Q: The target is a mobilization protein from Pseudomonadota, possibly a single domain of it: MATLEQQLAELEQKTARLKDKIKKQDTAEKVVIGGMMLAYARKNPNNAKRLLELMQTELREQDLKRVQRAVSELNLVVGNAELASIGNHQGGNYANT

The starting antibody Fv, with heavy and light chains each numbered sequentially, is: VH: EVKLLESGPGLVQPSQTLSLTCTVSGFSLTSYEVSWVRQPPGKGLEWIAAITGSGSTYYNSALKSRLSINRDTSKSQVFLKMNSLQTEDTAIYFCTRWSIRGQYQYWGPGTMVTVSS VL: DIQMTQSPPSLSASLGDKVTITCQASQDIYNNVAWYQQKPGKAPRQLIRYGRLLDLGTPSRFSGSGSGRDFSFSISNVASEDIASYYCLQNIYPSTFGAGTKLEIK

This is the structural model for those sequences.
């Protein structure tokens, strides 16, 4: 027969396993939502701009270091679209005058 | 309008502690990072310290043991302290604002610090 | 820490030339580089952010390119007002400048 101390150790081990499973599920959900948000931002410069503005006020500084590749990419999405709208299109507004 | 203005003692002696102030306007210190950059006469730019919107601090690795950056957000001021000054610390000291979209777009005019006996 | 190796340390150009300055990072910094112009007695002016995006008011004769570790900055049609020192900066903590390039005319 297992001692009361052995039974307690087994319950503590089972509890730790369940806590780890819950943590892994939480992490997986964050990855899916984060991936969705980045894809949404990449497709539309306005969404990229809004995400960057949110990062400016809400992103913790140590997390900024971790996401430098994404920040760089999103800035290029916004900046390229701004250059295209200024430099490349002399379109309908000028034609109507 | 975003503005930054440095102030400091001008002349200090070796071994003393340098105290510099960057006074900002047009933005909140809780939303934007402020950094210090120095330039010895005739030499290049050297990034030395930053304080983020959340109050975290970063330092140039070679100078870290002598540096402290702090702020008073209610007064819109950032403070830089440098201990154990040497003549090689003679430089113009600039403060500048960093942002995710703009990087270092805004600079103060700089303040000259001379370390001499 | 990330080192930025900037070259050349100085350039001599004629008016109307195209000049190119390079910076190499010691590790991948994606596009986290900016380029600065500094005239004597003045604060640096950011010309380019994120490797190639011109800041507002930067003349179109300035350009930047590259990604990863290797970056270039060019001035087309060099003018007398371009006499200055130029610096690259990487923006991953702790930030570091290149050593600078002094541009002279003639």
């Amino acid at each position: 027969m297992a001692t009361l101390e052995q039974q307690l150790a087994e319950l503590e081990q089972k509890t730790a396993r369940l806590k780890d499973k819950i943590k892994k599920q939480d992490t997986a959900e964050k990855v899916v939502i984060g991936g969705m948000m980045l894809a949404y931002a990449r497709k539309n410069p306005n969404n990229a701009k809004r995400l960057l503005e949110l990062m400016q006020t809400e992103l913790r500084e140590q997390d900024l270091k971790r996401v430098q590749r994404a920040v760089s990419e999103l800035n290029l999405v916004v900046g390229n679209a701004e250059l295209a709208s200024i430099g490349n299109h002399q379109g309908g507004n000028y034609a109507n005058t | 309008e975003v503005k930054l203005l440095e102030s400091g003692p001008g002349l200090v002696q070796p071994s003393q502690t340098l105290s510099l102030t960057c006074t900002v306007s047009g933005f909140s210190l809780t939303s934007y990072e402020v950094s210090w950059v120095r330039q010895p006469p005739g030499k290049g730019l050297e990034w030395i310290a930053a304080i983020t919107g959340s109050g975290s601090t970063y330092y140039n690795s070679a100078l870290k043991s002598r540096l402290s950056i702090n702020r008073d957000t209610s007064k819109s001021q950032v403070f830089l302290k440098m201990n154990s000054l040497q003549t090689e610390d003679t430089a113009i000291y600039f403060c500048t604002r960093w942002s995710i979209r703009g990087q270092y777009q805004y600079w103060g005019p700089g303040t000259m610090v001379t370390v001499s006996s | 820490d990330i080192q930025m190796t900037q070259s050349p340390p100085s350039l001599s150009a004629s008016l109307g030339d195209k000049v190119t300055i390079t910076c190499q990072a010691s590790q991948d910094i994606y596009n986290n580089v900016a380029w600065y112009q500094q005239k004597p007695g003045k604060a640096p002016r950011q010309l380019i952010r994120y490797g190639r995006l011109l800041d507002l008011g930067t003349p179109s004769r300035f350009s930047g390119s590259g990604s990863g570790r290797d970056f270039s900055f060019s001035i087309s049609n060099v003018a007398s007002e371009d006499i200055a020192s130029y610096y690259c900066l990487q923006n991953i903590y702790p930030s570091t400048f290149g050593a600078g390039t002094k541009l002279e005319i003639k």

A: Every structure and outcome here comes from computer prediction, and none is measured in the laboratory.

Q: What does Y to M at heavy position 32, in CDR-H1, do?

A: It is predicted to be neutral, so the parent stays. The tyrosine rests against target Q56, whereas methionine only grazes it. Heavy S31 loses its backbone hydrogen bond to that glutamine, but light R49 gains a salt bridge to target E82, so losses and gains may cancel.

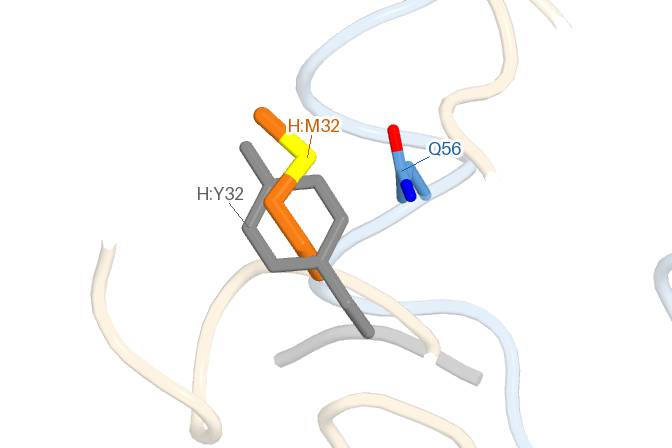
Heavy Y to M at position 32 beside target Q56, with the old side chain gray, the new one orange and target residues blue. These views use one predicted model apiece and draw its polar contacts as dashes; some don't hold up in repeat predictions, and the text doesn't count them.

Q: And Y to Q at light position 30, in CDR-L1?

A: This edit is predicted to weaken binding and is dropped. The parent's ring lies against target Q68 and R69, a broad surface that a flexible glutamine probably cannot replace. The mutant has no reliable placement, so its contacts are unknown.

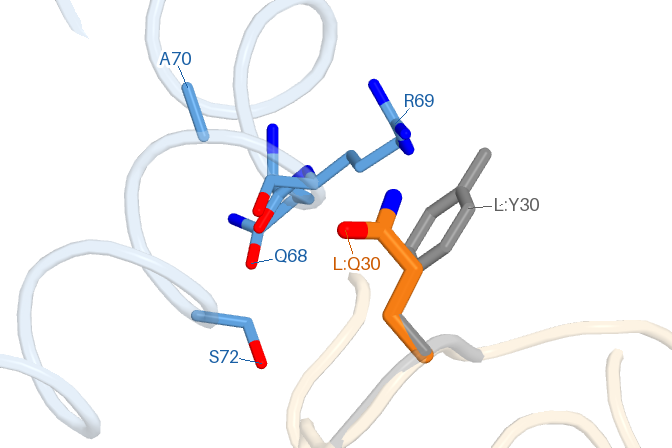
Light Y to Q at position 30, overlaid on the parent's pose, with target Q68, R69 and S72.

Q: What about I to S at heavy position 100, in CDR-H3, with R to T at light position 52, in CDR-L2?

A: The pair is predicted to destabilize the complex severely and is discarded. In the parent, heavy I100 nestles among target M55, Q56 and L64, its backbone hydrogen bonding to Q56 and N75, while light R52 leans on target L76. The mutant's pose is uncertain. Both replacements are small and polar and plausibly give up packing, but their effects cannot be separated.

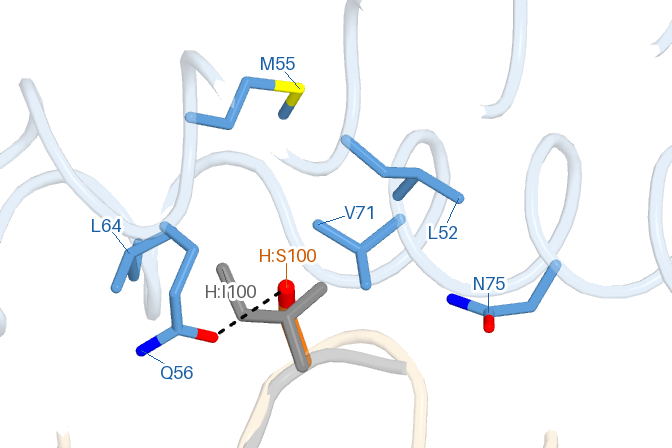
Heavy I to S at position 100, with target M55, Q56, L64 and N75.

Q: How does I to L at heavy position 100 fare alone?

A: It underperforms in silico, and isoleucine stays. No dependable pose shows what leucine touches. The two side chains match in size and are both hydrophobic, which suggests that the site by target M55 and L64 prefers isoleucine's shape, branched close to the backbone.

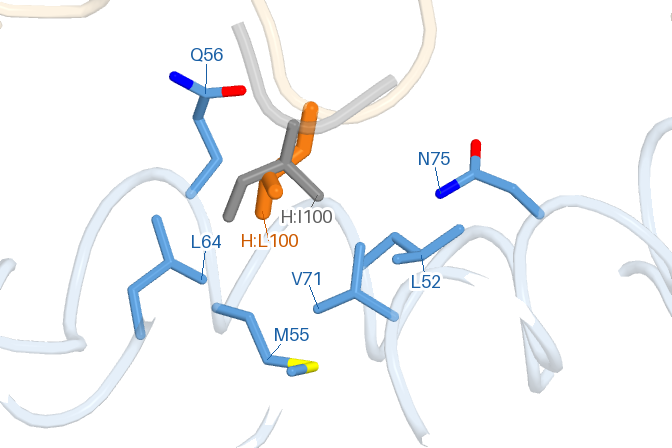
Heavy I to L at position 100, with target M55, Q56 and L64.

Q: What comes of S to R at heavy position 56, in CDR-H2, with Y to F at light position 30?

A: Predicted binding is essentially unchanged, and neither edit is kept. The serine has no consistent partner, while arginine touches and hydrogen bonds to target Q62 for no net gain. Phenylalanine preserves tyrosine's contacts with target Q68 and R69, hinting that the ring matters more than the hydroxyl.

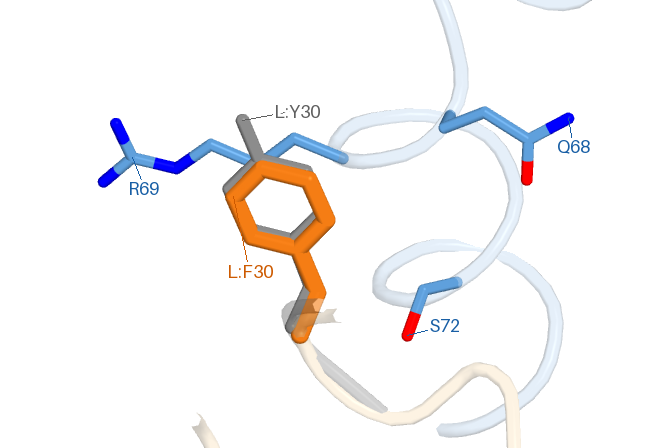
Light Y to F at position 30, with target Q68, R69 and S72.

Q: Take N to H at light position 31, in CDR-L1, with L to F at light position 53, in CDR-L2.

A: Together they are predicted to strengthen binding, and this mutant becomes the parent. Histidine retains asparagine's backbone hydrogen bond to target S72 and its contact with L76, and adds a side-chain bond to S72. Phenylalanine covers target L76 and G79 as leucine does, but extends to N80 and L83. Glycine leaves room on a helix surface, so a flat ring between those leucines makes chemical sense. Other contacts shift too, and neither edit can take sole credit.

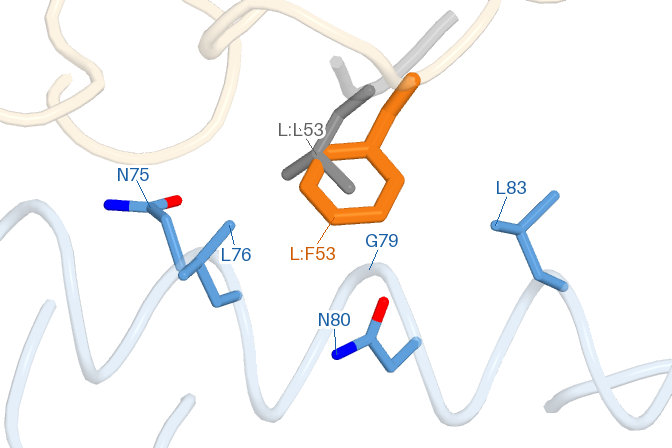
Light L to F at position 53, with target L76, G79, N80 and L83.

Q: What about S to D at heavy position 56, with I to V at light position 92, in CDR-L3?

A: This combination is expected to enhance affinity, and both edits carry forward. In the current parent, the serine hydrogen bonds to target E61. Aspartate sits against that residue and bonds to its backbone, while valine keeps isoleucine's contact with target Q68. Heavy S31 and T52 regain contacts with target Q56 and E61, respectively. An acid beside a glutamate is not an obvious gain, so the contacts explain this only partly.

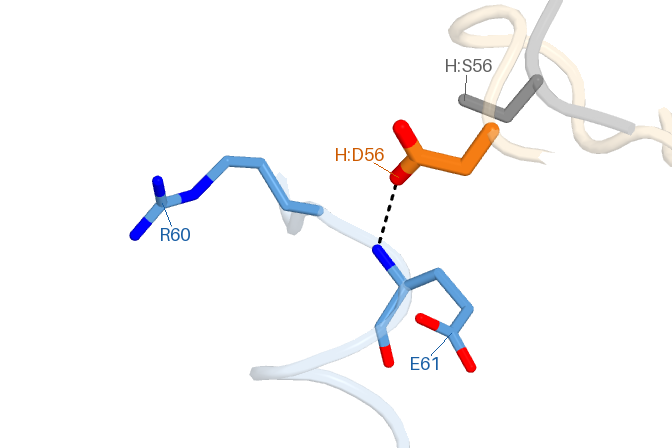
Heavy S to D at position 56, with target R60 and E61.

Q: And Y to L at light position 30, with D to P at light position 55, in CDR-L2?

A: The mutant underperforms badly in silico and is set aside. The parent's tyrosine spans target Q68, R69 and S72, while the aspartate has no regular partner. With no trustworthy pose, either losing the ring or constraining the loop with proline could be responsible.

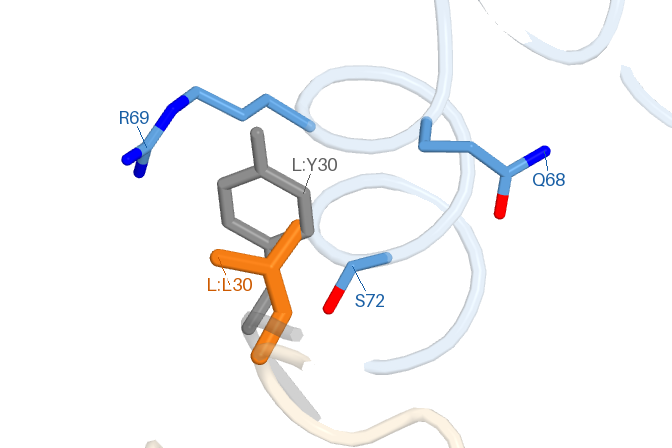
Light Y to L at position 30, with target Q68, R69 and S72.

Q: What happens with I to M at heavy position 100 and R to Y at light position 52?

A: A large drop in affinity is expected, so the parent stands. Methionine keeps isoleucine's contacts with target L52, Q56 and V71 and its backbone bonds, and adds M55. Tyrosine settles against target L76, which arginine only brushes. Elsewhere, heavy R101 loses a salt bridge to target E53, and heavy T52 and light Y50 part from target E61 and V71, respectively. The local contacts do not explain the drop, though the wider losses may contribute.

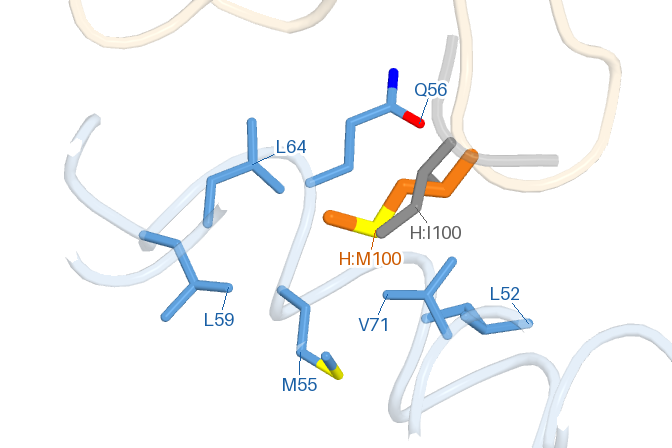
Heavy I to M at position 100, with target L52, M55, Q56 and V71.

Q: How about Y to R at light position 50 and L to F at light position 54, both in CDR-L2?

A: These are predicted to be strongly deleterious and are not kept. The tyrosine lies against target V71 and N75 and hydrogen bonds to N75, whereas the leucine makes no lasting contact. The mutant cannot be placed with confidence. A charged arginine may suit the nonpolar valine poorly, but that edit is not isolated.

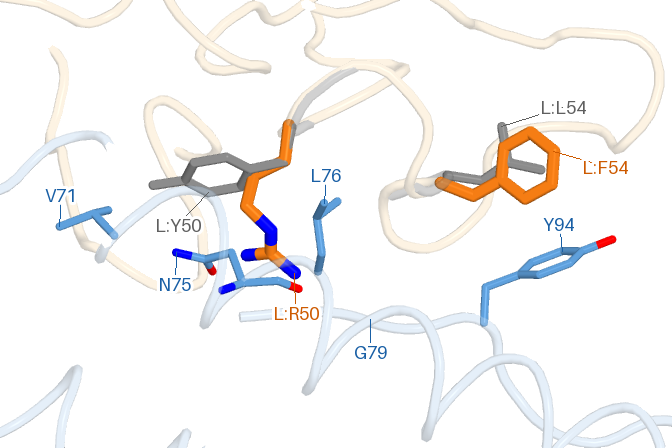
Light Y to R at position 50 and L to F at position 54, overlaid on the parent's pose, with target V71, N75 and L76.

Q: What of Q to P at heavy position 105, in CDR-H3, with H back to N at light position 31?

A: Binding is predicted to weaken, and the parent is retained. Proline loses glutamine's faint contact with target N96 and T97. Asparagine still hydrogen bonds to target S72 but lacks histidine's contact with L76. That fits a useful role for the histidine ring, although proline might also disturb the heavy loop.

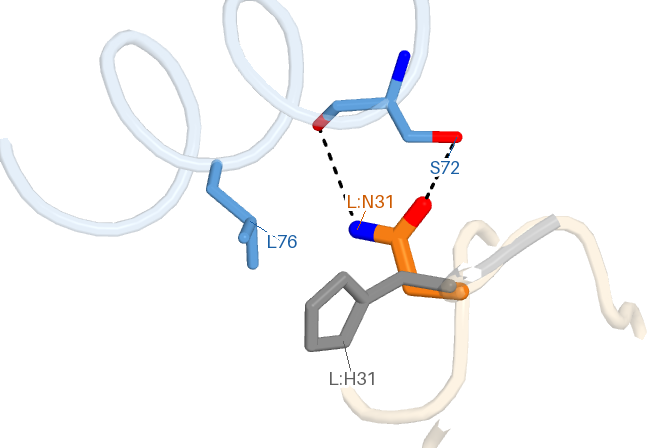
Light H to N at position 31, with target S72 and L76.

Q: And N to M at light position 32, in CDR-L1, with L to F at light position 54?

A: This mutant is predicted to destabilize the complex, so it goes no further. Methionine trades asparagine's hydrogen bond to target Q68 for contact with V71 and S72. Phenylalanine reaches target N93, where leucine has no partner. Salt bridges from heavy R101 to target E53 and light R49 to target E82 disappear. The added packing apparently fails to repay the lost polar interactions.

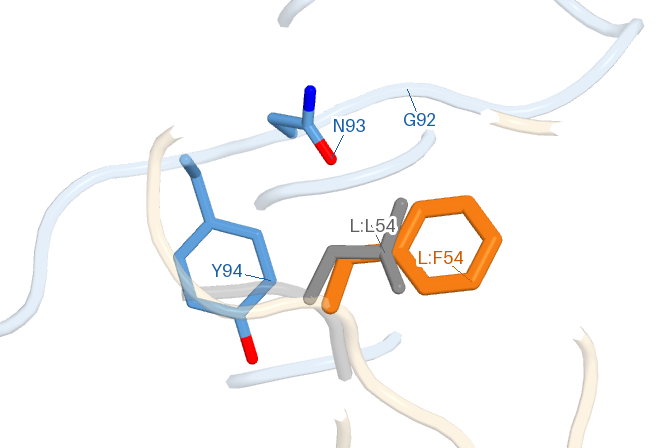
Light L to F at position 54, with target G92, N93 and Y94.

Q: What does S to R at heavy position 54, in CDR-H2, do?

A: It outperforms the parent in silico and replaces it. The serine has no stable contact in the parent, whereas arginine stretches along target T57 and R60 and hydrogen bonds to the backbone of E58. Light Y93 also gains contact with target Q68. The gain belongs to this lone edit and probably reflects reach and hydrogen bonding, since it forms no salt bridge.

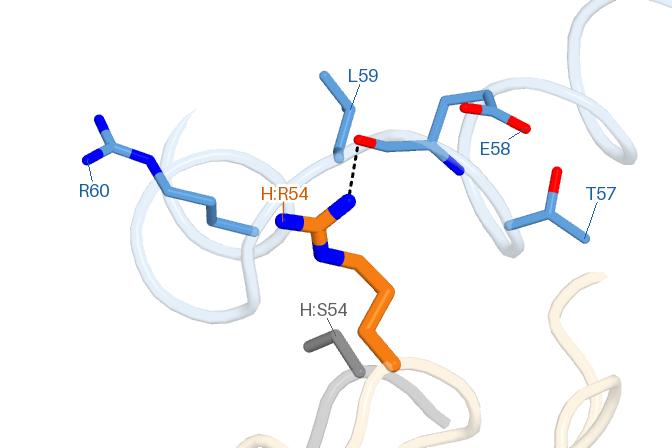
Heavy S to R at position 54, with target T57, E58 and R60.

Q: What about R to T at heavy position 101, in CDR-H3, with F to H at light position 53?

A: The pair is expected to reduce affinity sharply and is rejected. Threonine keeps only the contact with target L52. It avoids arginine's like-charge approach to target K49 but forfeits salt bridges to E53 and E82. Histidine still covers target L76 and G79 and hydrogen bonds to N80, yet loses phenylalanine's contact with L83. Either loss could matter.

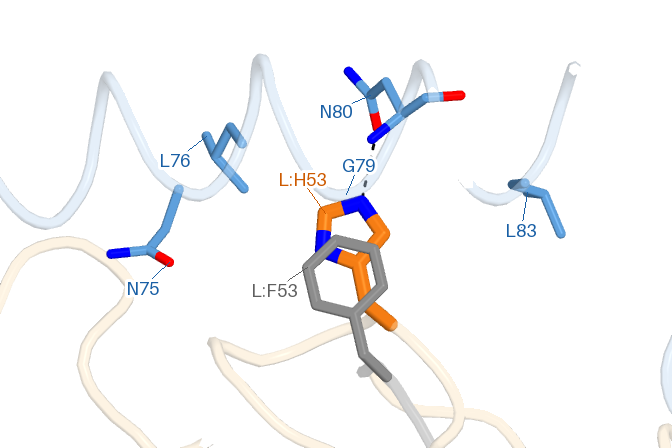
Light F to H at position 53, with target L76, G79, N80 and L83.

Q: And R to Q at heavy position 54, with Y to F at light position 93, in CDR-L3?

A: The result is predicted to be neutral, leaving the parent in place. Glutamine engages the same stretch as arginine, hydrogen bonding to target R60 and the backbone of T57 and E58, and heavy D56 gains a salt bridge to R60. Phenylalanine keeps tyrosine's contacts with target L64 and K65 but loses Q68. Positive charge at heavy position 54 thus seems dispensable.

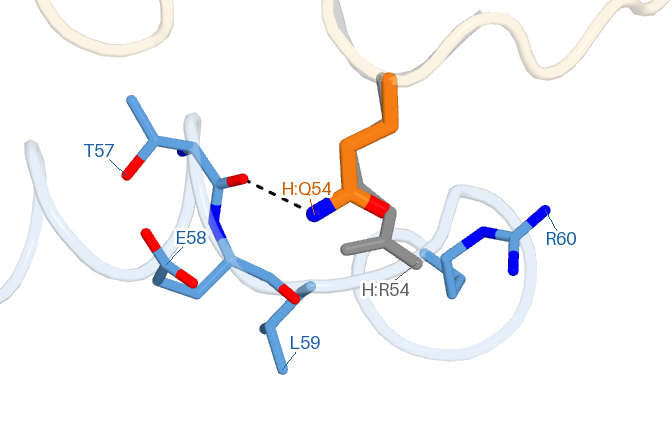
Heavy R to Q at position 54, with target T57, E58 and R60.

Q: Which design comes out best overall?

A: It carries heavy R54 and D56 with light H31, F53 and V92. It is predicted to bind far more strongly than the starting design, with moderate confidence in the modelled interface. Its sequence is: VH: EVKLLESGPGLVQPSQTLSLTCTVSGFSLTSYEVSWVRQPPGKGLEWIAAITGRGDTYYNSALKSRLSINRDTSKSQVFLKMNSLQTEDTAIYFCTRWSIRGQYQYWGPGTMVTVSS VL: DIQMTQSPPSLSASLGDKVTITCQASQDIYHNVAWYQQKPGKAPRQLIRYGRFLDLGTPSRFSGSGSGRDFSFSISNVASEDIASYYCLQNVYPSTFGAGTKLEIK

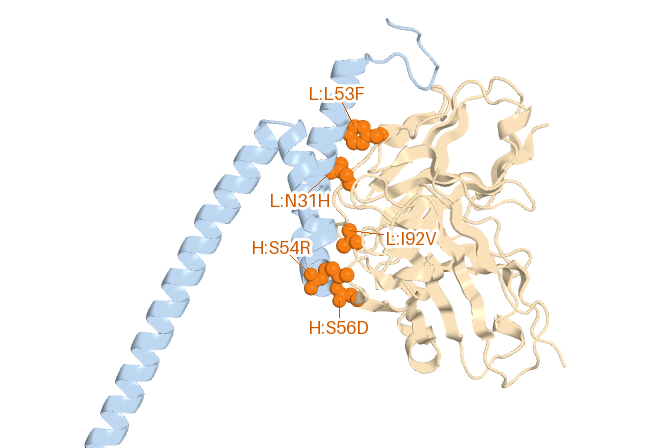
The whole final complex, with the target pale blue, the binder pale orange and side chains that differ from the start as orange spheres.

Q: What does this target want from a binder?

A: The predictions favor isoleucine at heavy position 100, against target L52, Q56 and V71, and arginine at heavy position 101 to pair with target E53 and E82. Heavy position 54 suits a long hydrogen-bonding side chain near target T57 to R60, with heavy D56 alongside target E61.

On the light chain, they favor rings along the target's helical surface: an aromatic at position 30 by Q68 and R69, histidine at 31 by S72 and L76, tyrosine at 50 by V71 and N75, and phenylalanine at 53 reaching L83. Light N32 and V92 meet target Q68.

They argue against replacing heavy I100, even with leucine, removing the ring at light position 30, or trading salt bridges and hydrogen bonds for extra packing. Much of this rests on paired edits, so the single edits at heavy positions 54 and 100 and light position 30 give the clearest guidance.